Q: The target is the molybdopterin synthase sulfur carrier subunit from Alphaproteobacteria: MPETTRTLHILYFAWLRERVGRSEEELDVPDRVRTVADLIEHLASRDVAHETAFQNRRTVRCAVNQEFAHPLTELQTGDEVAFFPPVTGG

The starting nanobody, numbered sequentially along its chain, is: QVQLVESGGGLVQAGGSLRLSCAASGSVDSIDDVGWYRQAPGKERELVAAINSESGETYYADSVKGRFTISRDNAKNTVYLQMNSLKPEDTAVYYCAALDYDVWKIYWGQGTQVTVSS

Predicted structure:
């Protein structure tokens, strides 16, 4: 088990919410989960619902603390991480 | 599989410039995001700069804004980090990283040493 963790508040919108089966969760992730991309892989490996939700990772967008985030953006304890489909119209 | 090869590191005096290169080879069609990280001994790795190849959108850490510029040469599958006004605190091993969207994997280069002397 990891000795150090990062606590994140995760929000799911639209078809991601439907596939995961919940709108939000609080999750402790290992310290090695440092980027948004790491988080997506970590979430996708948790169970079949998450695997299905993140199956087409190209169609997943992310915001950290309500600002659009780069997949290589690093995460901090207490961050709110939202996952959603690409926005049409702008 | 994707291989990343960094080059351009070295020893430079404070105030000088270096240009790092990250050449990607292999199955590069699905590489959309490339970033440069750095890690000094005993310190945490930090993301210095990143670029998305489709949109051209860039990211810079506050500590390097105005001094470093990331760019991409799509014809050569190469990403550059132009580092100007270098400071001793920029001394680190610099790593290129690329995100492959098809397999959702981050590929890492071997790193190139940058040493800035006062």
């Amino acid at each position: 088990m990891p000795e150090t963790t990062r606590t994140l508040h995760i929000l799911y919108f639209a078809w991601l919410r439907e596939r995961v089966g919940r709108s939000e969760e609080e999750l402790d992730v290992p310290d090695r989960v440092r980027t948004v991309a790491d988080l997506i892989e970590h979430l996708a490996s948790r169970d079949v619902a998450h695997e299905t939700a993140f199956q087409n990772r190209r169609t997943v967008r992310c915001a950290v603390n309500q600002e659009f985030a780069h997949p290589l953006t690093e995460l901090q304890t207490g961050d709110e991480v939202a996952f959603f489909p690409p926005v049409t119209g702008g | 599989q994707v291989q990343l090869v960094e080059s351009g590191g070295g020893l430079v005096q404070a105030g000088g410039s270096l240009r790092l290169s990250c050449a990607a080879s292999g199955s590069v069609d699905s590489i959309d995001d490339v970033g440069w990280y750095r890690q000094a001994p005993g310190k945490e790795r930090e993301l210095v700069a990143a670029i998305n190849s489709e949109s051209g959108e860039t990211y810079y850490a506050d500590s390097v804004k105005g001094r470093f510029t990331i760019s991409r040469d799509n014809a050569k599958n190469t990403v550059y980090l132009q580092m100007n006004s270098l400071k001793p605190e920029d001394t680190a091993v610099y790593y290129c990283a690329a995100l492959d969207y098809d397999v959702w994997k981050i590929y890492w280069g071997q790193g190139t040493q940058v040493t800035v002397s006062s």

A: Every structure and binding outcome here comes from prediction rather than measurement.

Q: Does the nanobody swap Ser30Asp favour or disfavour binding?

A: It disfavours predicted binding, so the parent sequence stays. Ser30 in CDR1 only grazes target Arg58. An aspartate might seem a good partner for that arginine, but the candidate has no reliably modelled pose, and the contacts don't explain the loss.

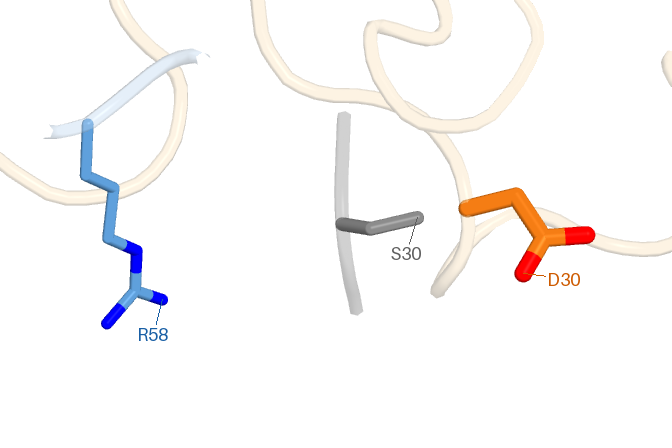
Ser30Asp beside target Arg58, with the old side chain gray, the new one orange and the target blue. Each close-up shows one of several predicted models, with close polar atoms joined by dashes; some don't hold up in repeat predictions, and the text doesn't count them.

Q: Would Asp33Ser + Glu54Asp bind more weakly than the parent sequence, or more strongly?

A: More strongly, the prediction says, and both swaps are carried forward. In CDR1, Asp33 hydrogen-bonds to target His70 and rests against it and Pro71, whereas serine just brushes those two and Leu72. In CDR2, Glu54 has no lasting contact, but the shorter Asp54 forms a salt bridge with target Arg58. Either swap could be responsible.

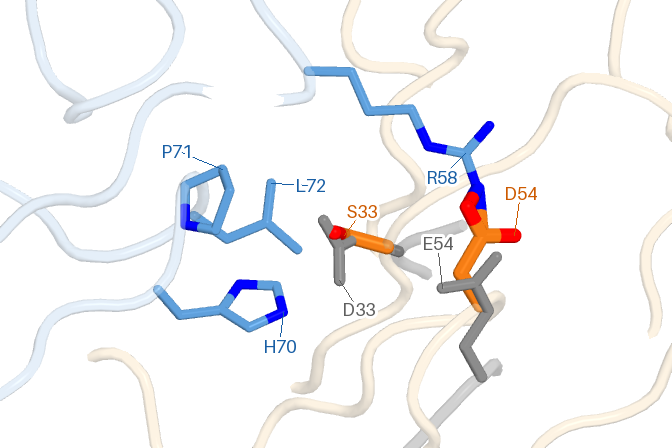
Asp33Ser + Glu54Asp with target Arg58, His70, Pro71 and Leu72.

Q: How does Ile106Val affect affinity?

A: Predicted affinity decreases, and isoleucine stays. Ile106 in CDR3 sits against target Thr35 and Leu72, and with valine the nanobody's placement becomes uncertain. Valine is one carbon smaller, so it may leave that hydrophobic contact underfilled.

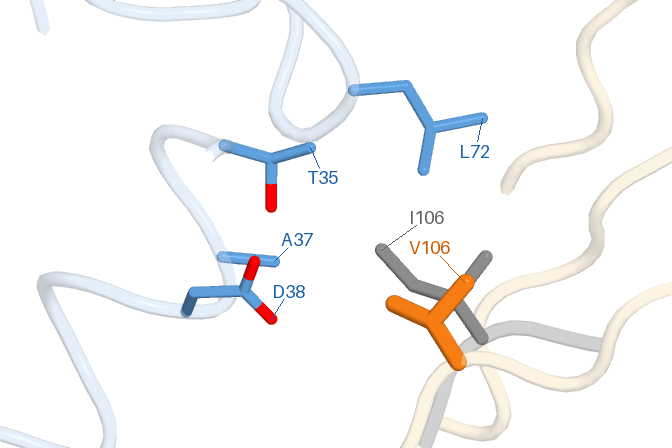
Ile106Val with target Thr35, Ala37, Asp38 and Leu72.

Q: Does going back with Asp54Glu cost any binding?

A: No, predicted binding holds about level, and the parent sequence keeps Asp54. Both acids pair with target Arg58 here. This candidate differs from the start only by Asp33Ser, which points to the serine as the main source of the earlier gain.

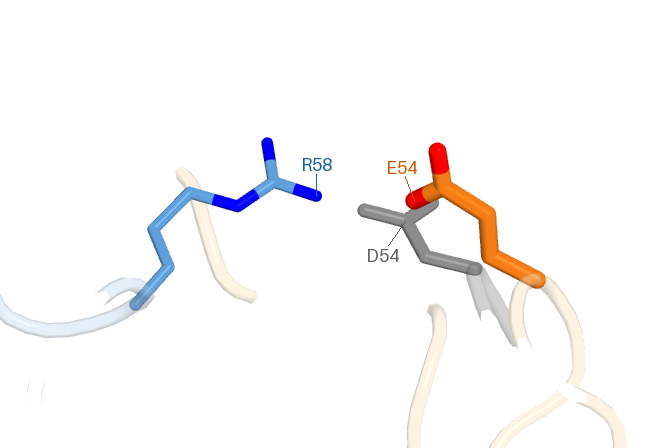
Asp54Glu with target Arg58.

Q: Is Gly35Ile + Asp54Trp favourable for binding, or unfavourable?

A: It is predicted to be strongly unfavourable, and neither swap is kept. In the parent, Gly35 of CDR1 lies just within reach of target Leu72, and Asp54 pairs with target Arg58. No dependable complex emerges for the candidate. Isoleucine may crowd its surroundings while tryptophan removes a charge pair, but their effects can't be separated here.

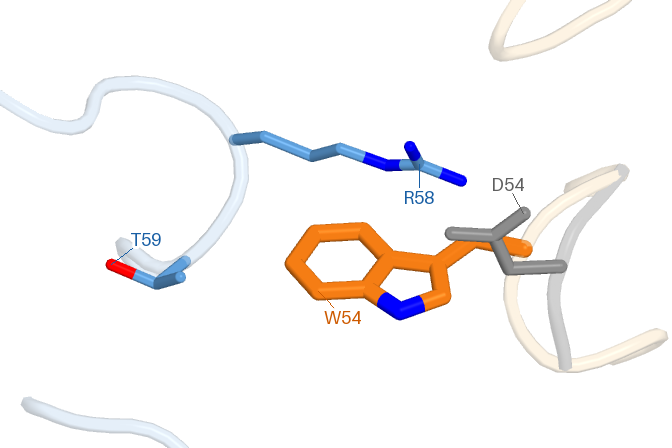
Asp54Trp laid onto the parent's pose, with target Arg58 and Thr59.

Q: Would Leu99Tyr make binding weaker or stronger?

A: Much weaker, by the prediction, so leucine remains. Leu99 in CDR3 nestles against target Ala37 and Pro71, both small and nonpolar. The tyrosine candidate cannot be placed with confidence, perhaps because a larger ring with a polar hydroxyl fits that patch poorly.

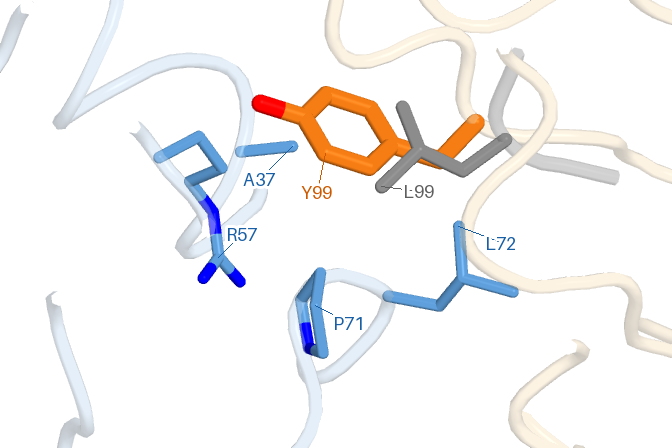
Leu99Tyr with target Ala37, Arg57, Pro71 and Leu72.

Q: What is the effect of Val28Thr on affinity?

A: Computed affinity increases, and Thr28 joins the parent sequence. Neither residue at this CDR1 position keeps a contact with the target, but nanobody Asn52 gains a hydrogen bond to target His70. Threonine is shaped like valine but more polar, and may help indirectly by changing how the loops settle.

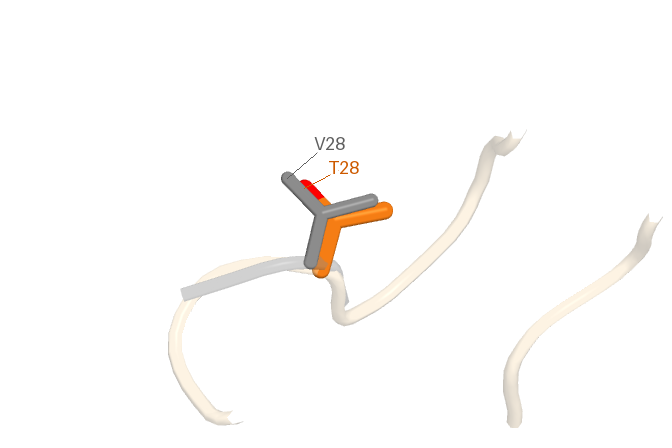
Val28Thr, with no target residue close enough to draw.

Q: Does Asn52Asp + Ser53Leu cost us anything?

A: Yes, a great deal of predicted binding is lost, and both CDR2 swaps are dropped. Position 52 trades its hydrogen bond to target His70 for a salt bridge with target Arg57, while position 53 makes no regular contact either way. Nanobody Asp32 switches from target Arg58 to Arg57, and nanobody Ser33 gains a hydrogen bond to His70. In CDR3, Tyr101 leaves Arg58 and Trp104 loses its hydrogen bond to the target's Ala37 backbone. The new salt bridges apparently don't repay the disruption.

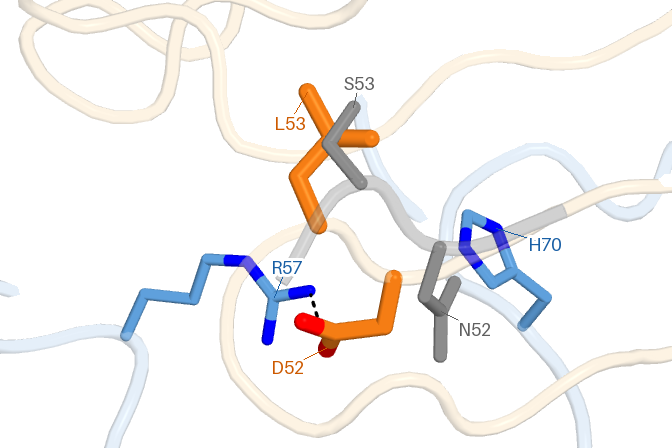
Asn52Asp + Ser53Leu with target Arg57 and His70.

Q: With Thr28 in place, does Asp54Glu favour or disfavour binding?

A: It disfavours modelled binding this time, so Asp54 stays. The salt bridge to target Arg58 survives, but nanobody Asn52 loses its hydrogen bond to target His70. The longer acid may nudge CDR2. The earlier parent had no such bond to lose, which could explain why the same swap is neutral there.

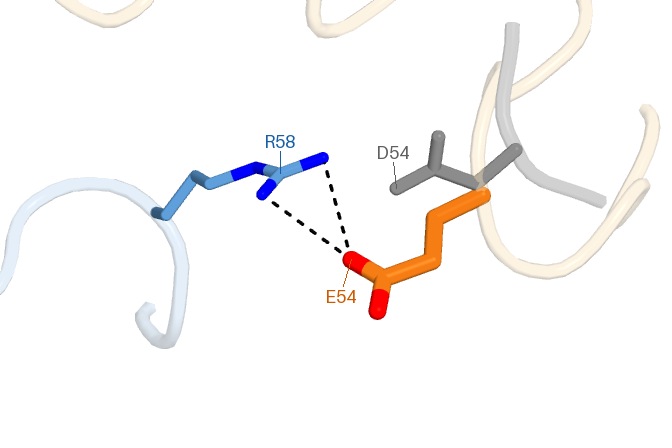
Asp54Glu beside target Arg58.

Q: Would the Val103Pro candidate be a weaker or a stronger binder?

A: A far stronger one is predicted, and it becomes the parent sequence. Neither valine nor proline engages the target steadily, so contacts don't explain this. Proline restricts the backbone and may hold CDR3 in a useful shape, including neighbouring Trp104, which does meet the target.

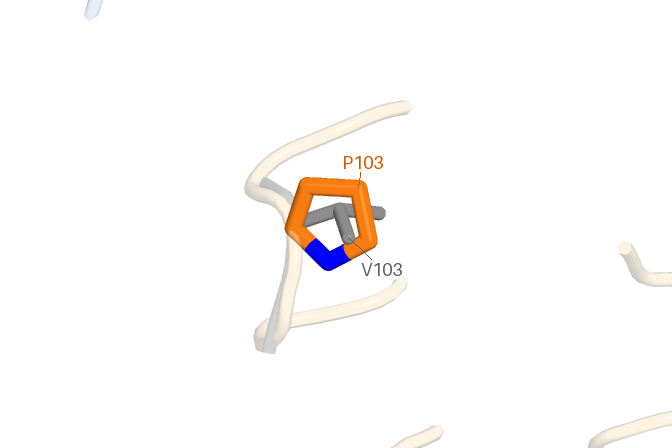
Val103Pro, with no target residue near enough to show.

Q: What does Asp54Trp alone do to affinity?

A: Expected affinity decreases, and the swap is set aside. The salt bridge with target Arg58 gives way to a glancing touch, so the ring seems a poor substitute for a negative charge. The loss is milder than with Gly35Ile + Asp54Trp, hinting that Gly35Ile adds harm, although the parents differ.

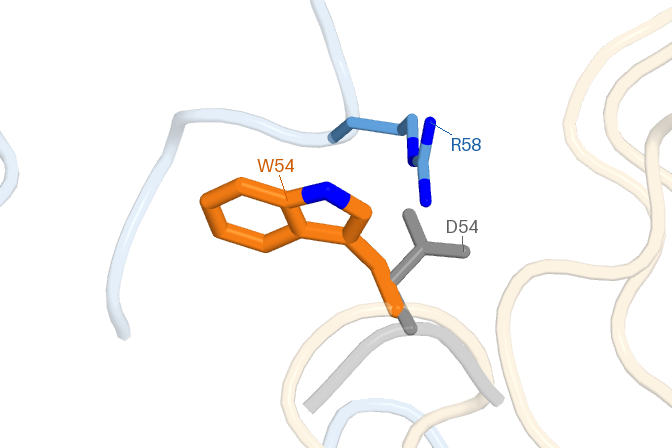
Asp54Trp with target Arg58.

Q: Is there a binding cost to Gly35Arg + Ile106Val?

A: Yes, a large predicted one, and the parent sequence stands. Nanobody Gly35 skims target Leu72 and Ile106 leans on target Thr35 and Leu72, but the candidate finds no convincing pose. Ile106Val is already unfavourable alone on an earlier parent, and a long, charged arginine may add crowding.

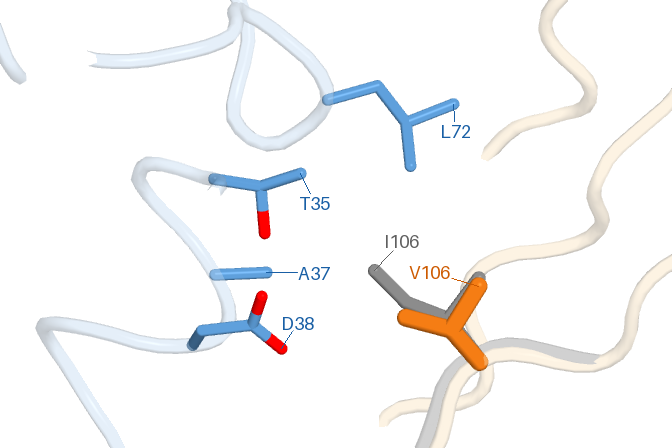
Ile106Val laid onto the parent's pose, with target Thr35, Ala37, Asp38 and Leu72.

Q: Does Ser33Lys work for or against binding?

A: Heavily against it in the prediction, so serine is retained. Ser33 lightly touches target His70 and Leu72, whereas lysine presses against target His70 and Pro71. Closer contact doesn't help, possibly because it confines a charged side chain without an opposite charge to pair with.

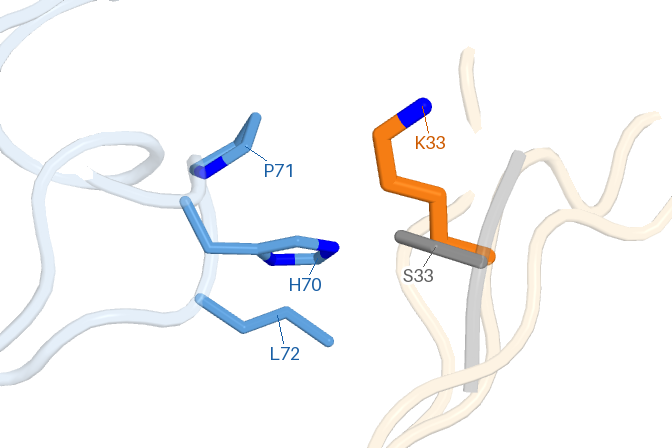
Ser33Lys with target His70, Pro71 and Leu72.

Q: And would Ser33Asp bind more weakly or more strongly?

A: Much more weakly, as modelled, and Ser33 stays again. Aspartate contacts target His70 and hydrogen-bonds to it, but nanobody Asn52 loses its own bond to that histidine, so the two may compete. Since both charges fare badly, position 33 seems to suit a small, neutral residue.

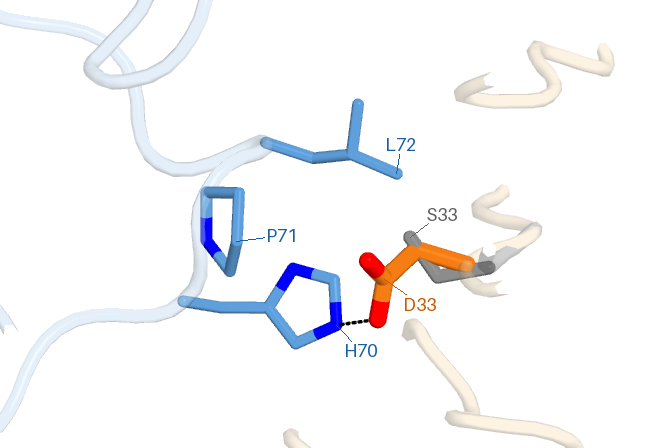
Ser33Asp with target His70, Pro71 and Leu72.

Q: How does affinity respond to Gly35Lys + Ala50Thr?

A: Predicted affinity falls sharply, and neither swap is adopted. In the parent, Gly35 borders target Leu72 and Ala50 of CDR2 rests on target His70. The candidate's binding mode is unresolved. Added bulk may obstruct this target loop, though neither swap can be blamed individually.

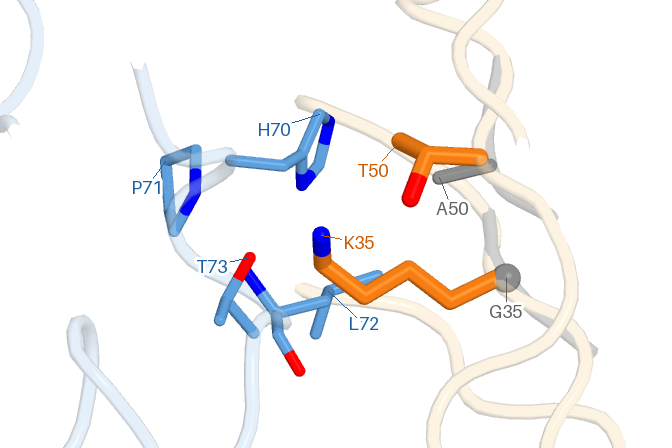
Gly35Lys + Ala50Thr laid onto the parent's pose, with target His70, Pro71, Leu72 and Thr73.

Q: Do we give up any binding with Ala50Met + Tyr59Ser?

A: Yes, computed binding is lost, so the parent sequence is unchanged. Met50 reaches target Leu72 as well as His70, but Ser59 gives up the tyrosine's packing against His70. Elsewhere, nanobody Arg45 and Trp104 gain contact with target Arg34 and Pro71, respectively, while nanobody Asn52 loses its His70 hydrogen bond and Leu99 parts from target Ala37. The missing ring, a shift caused by methionine, or both could be responsible.

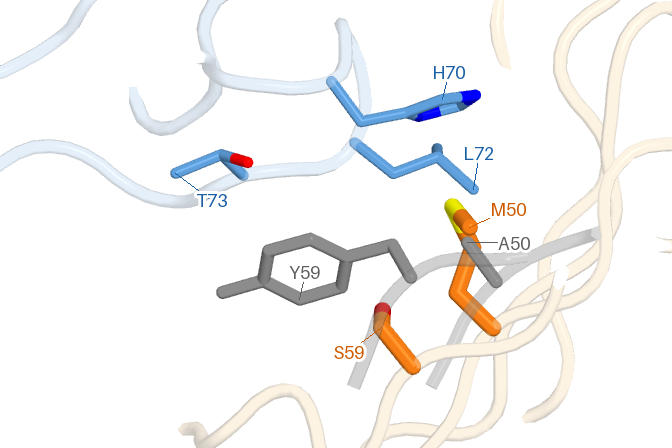
Ala50Met + Tyr59Ser with target His70, Leu72 and Thr73.

Q: Which design comes out best overall?

A: The one carrying Val28Thr + Asp33Ser + Glu54Asp + Val103Pro, which has a confidently modelled interface and is predicted to bind far better than the start: QVQLVESGGGLVQAGGSLRLSCAASGSTDSIDSVGWYRQAPGKERELVAAINSDSGETYYADSVKGRFTISRDNAKNTVYLQMNSLKPEDTAVYYCAALDYDPWKIYWGQGTQVTVSS

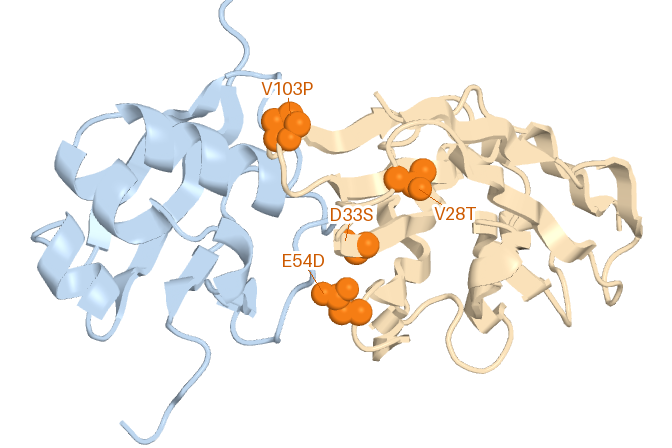
The whole final complex, with the target pale blue, the nanobody pale orange and side chains that differ from the start as orange spheres.

Q: What does this target want from a binder?

A: The predictions favour a close, mostly uncharged fit around the target's His70, Pro71 and Leu72. Nanobody Ala50 and Tyr59 sit against His70, and Asn52 hydrogen-bonds to it. The nanobody's aliphatic Leu99 covers target Ala37 and Pro71, and its Ile106 covers target Thr35 and Leu72. The framework joins in, with Leu47 against Leu72, Tyr37 bonding to that residue's backbone, and Arg45 pairing with target Glu74 despite lying near target Arg34.

Target Arg58 takes acidic partners, nanobody Asp32 and Asp54, along with the ring of Tyr101. The nanobody's large Trp104 spans target Ala37, Ile40, Glu41 and Arg57, and hydrogen-bonds to the Ala37 backbone.

On the nanobody, the predictions also favour a small, neutral Ser33 and, away from direct contact, Thr28 and Pro103. They disfavour a charge at 33, aspartate at 30, tryptophan at 54, tyrosine at 99 and valine at 106, as well as glutamate at 54 once Thr28 is present. Every candidate that loses the Asn52 hydrogen bond does worse. Every one that enlarges Gly35 does far worse, though always alongside another swap, so keeping glycine there is the cautious reading.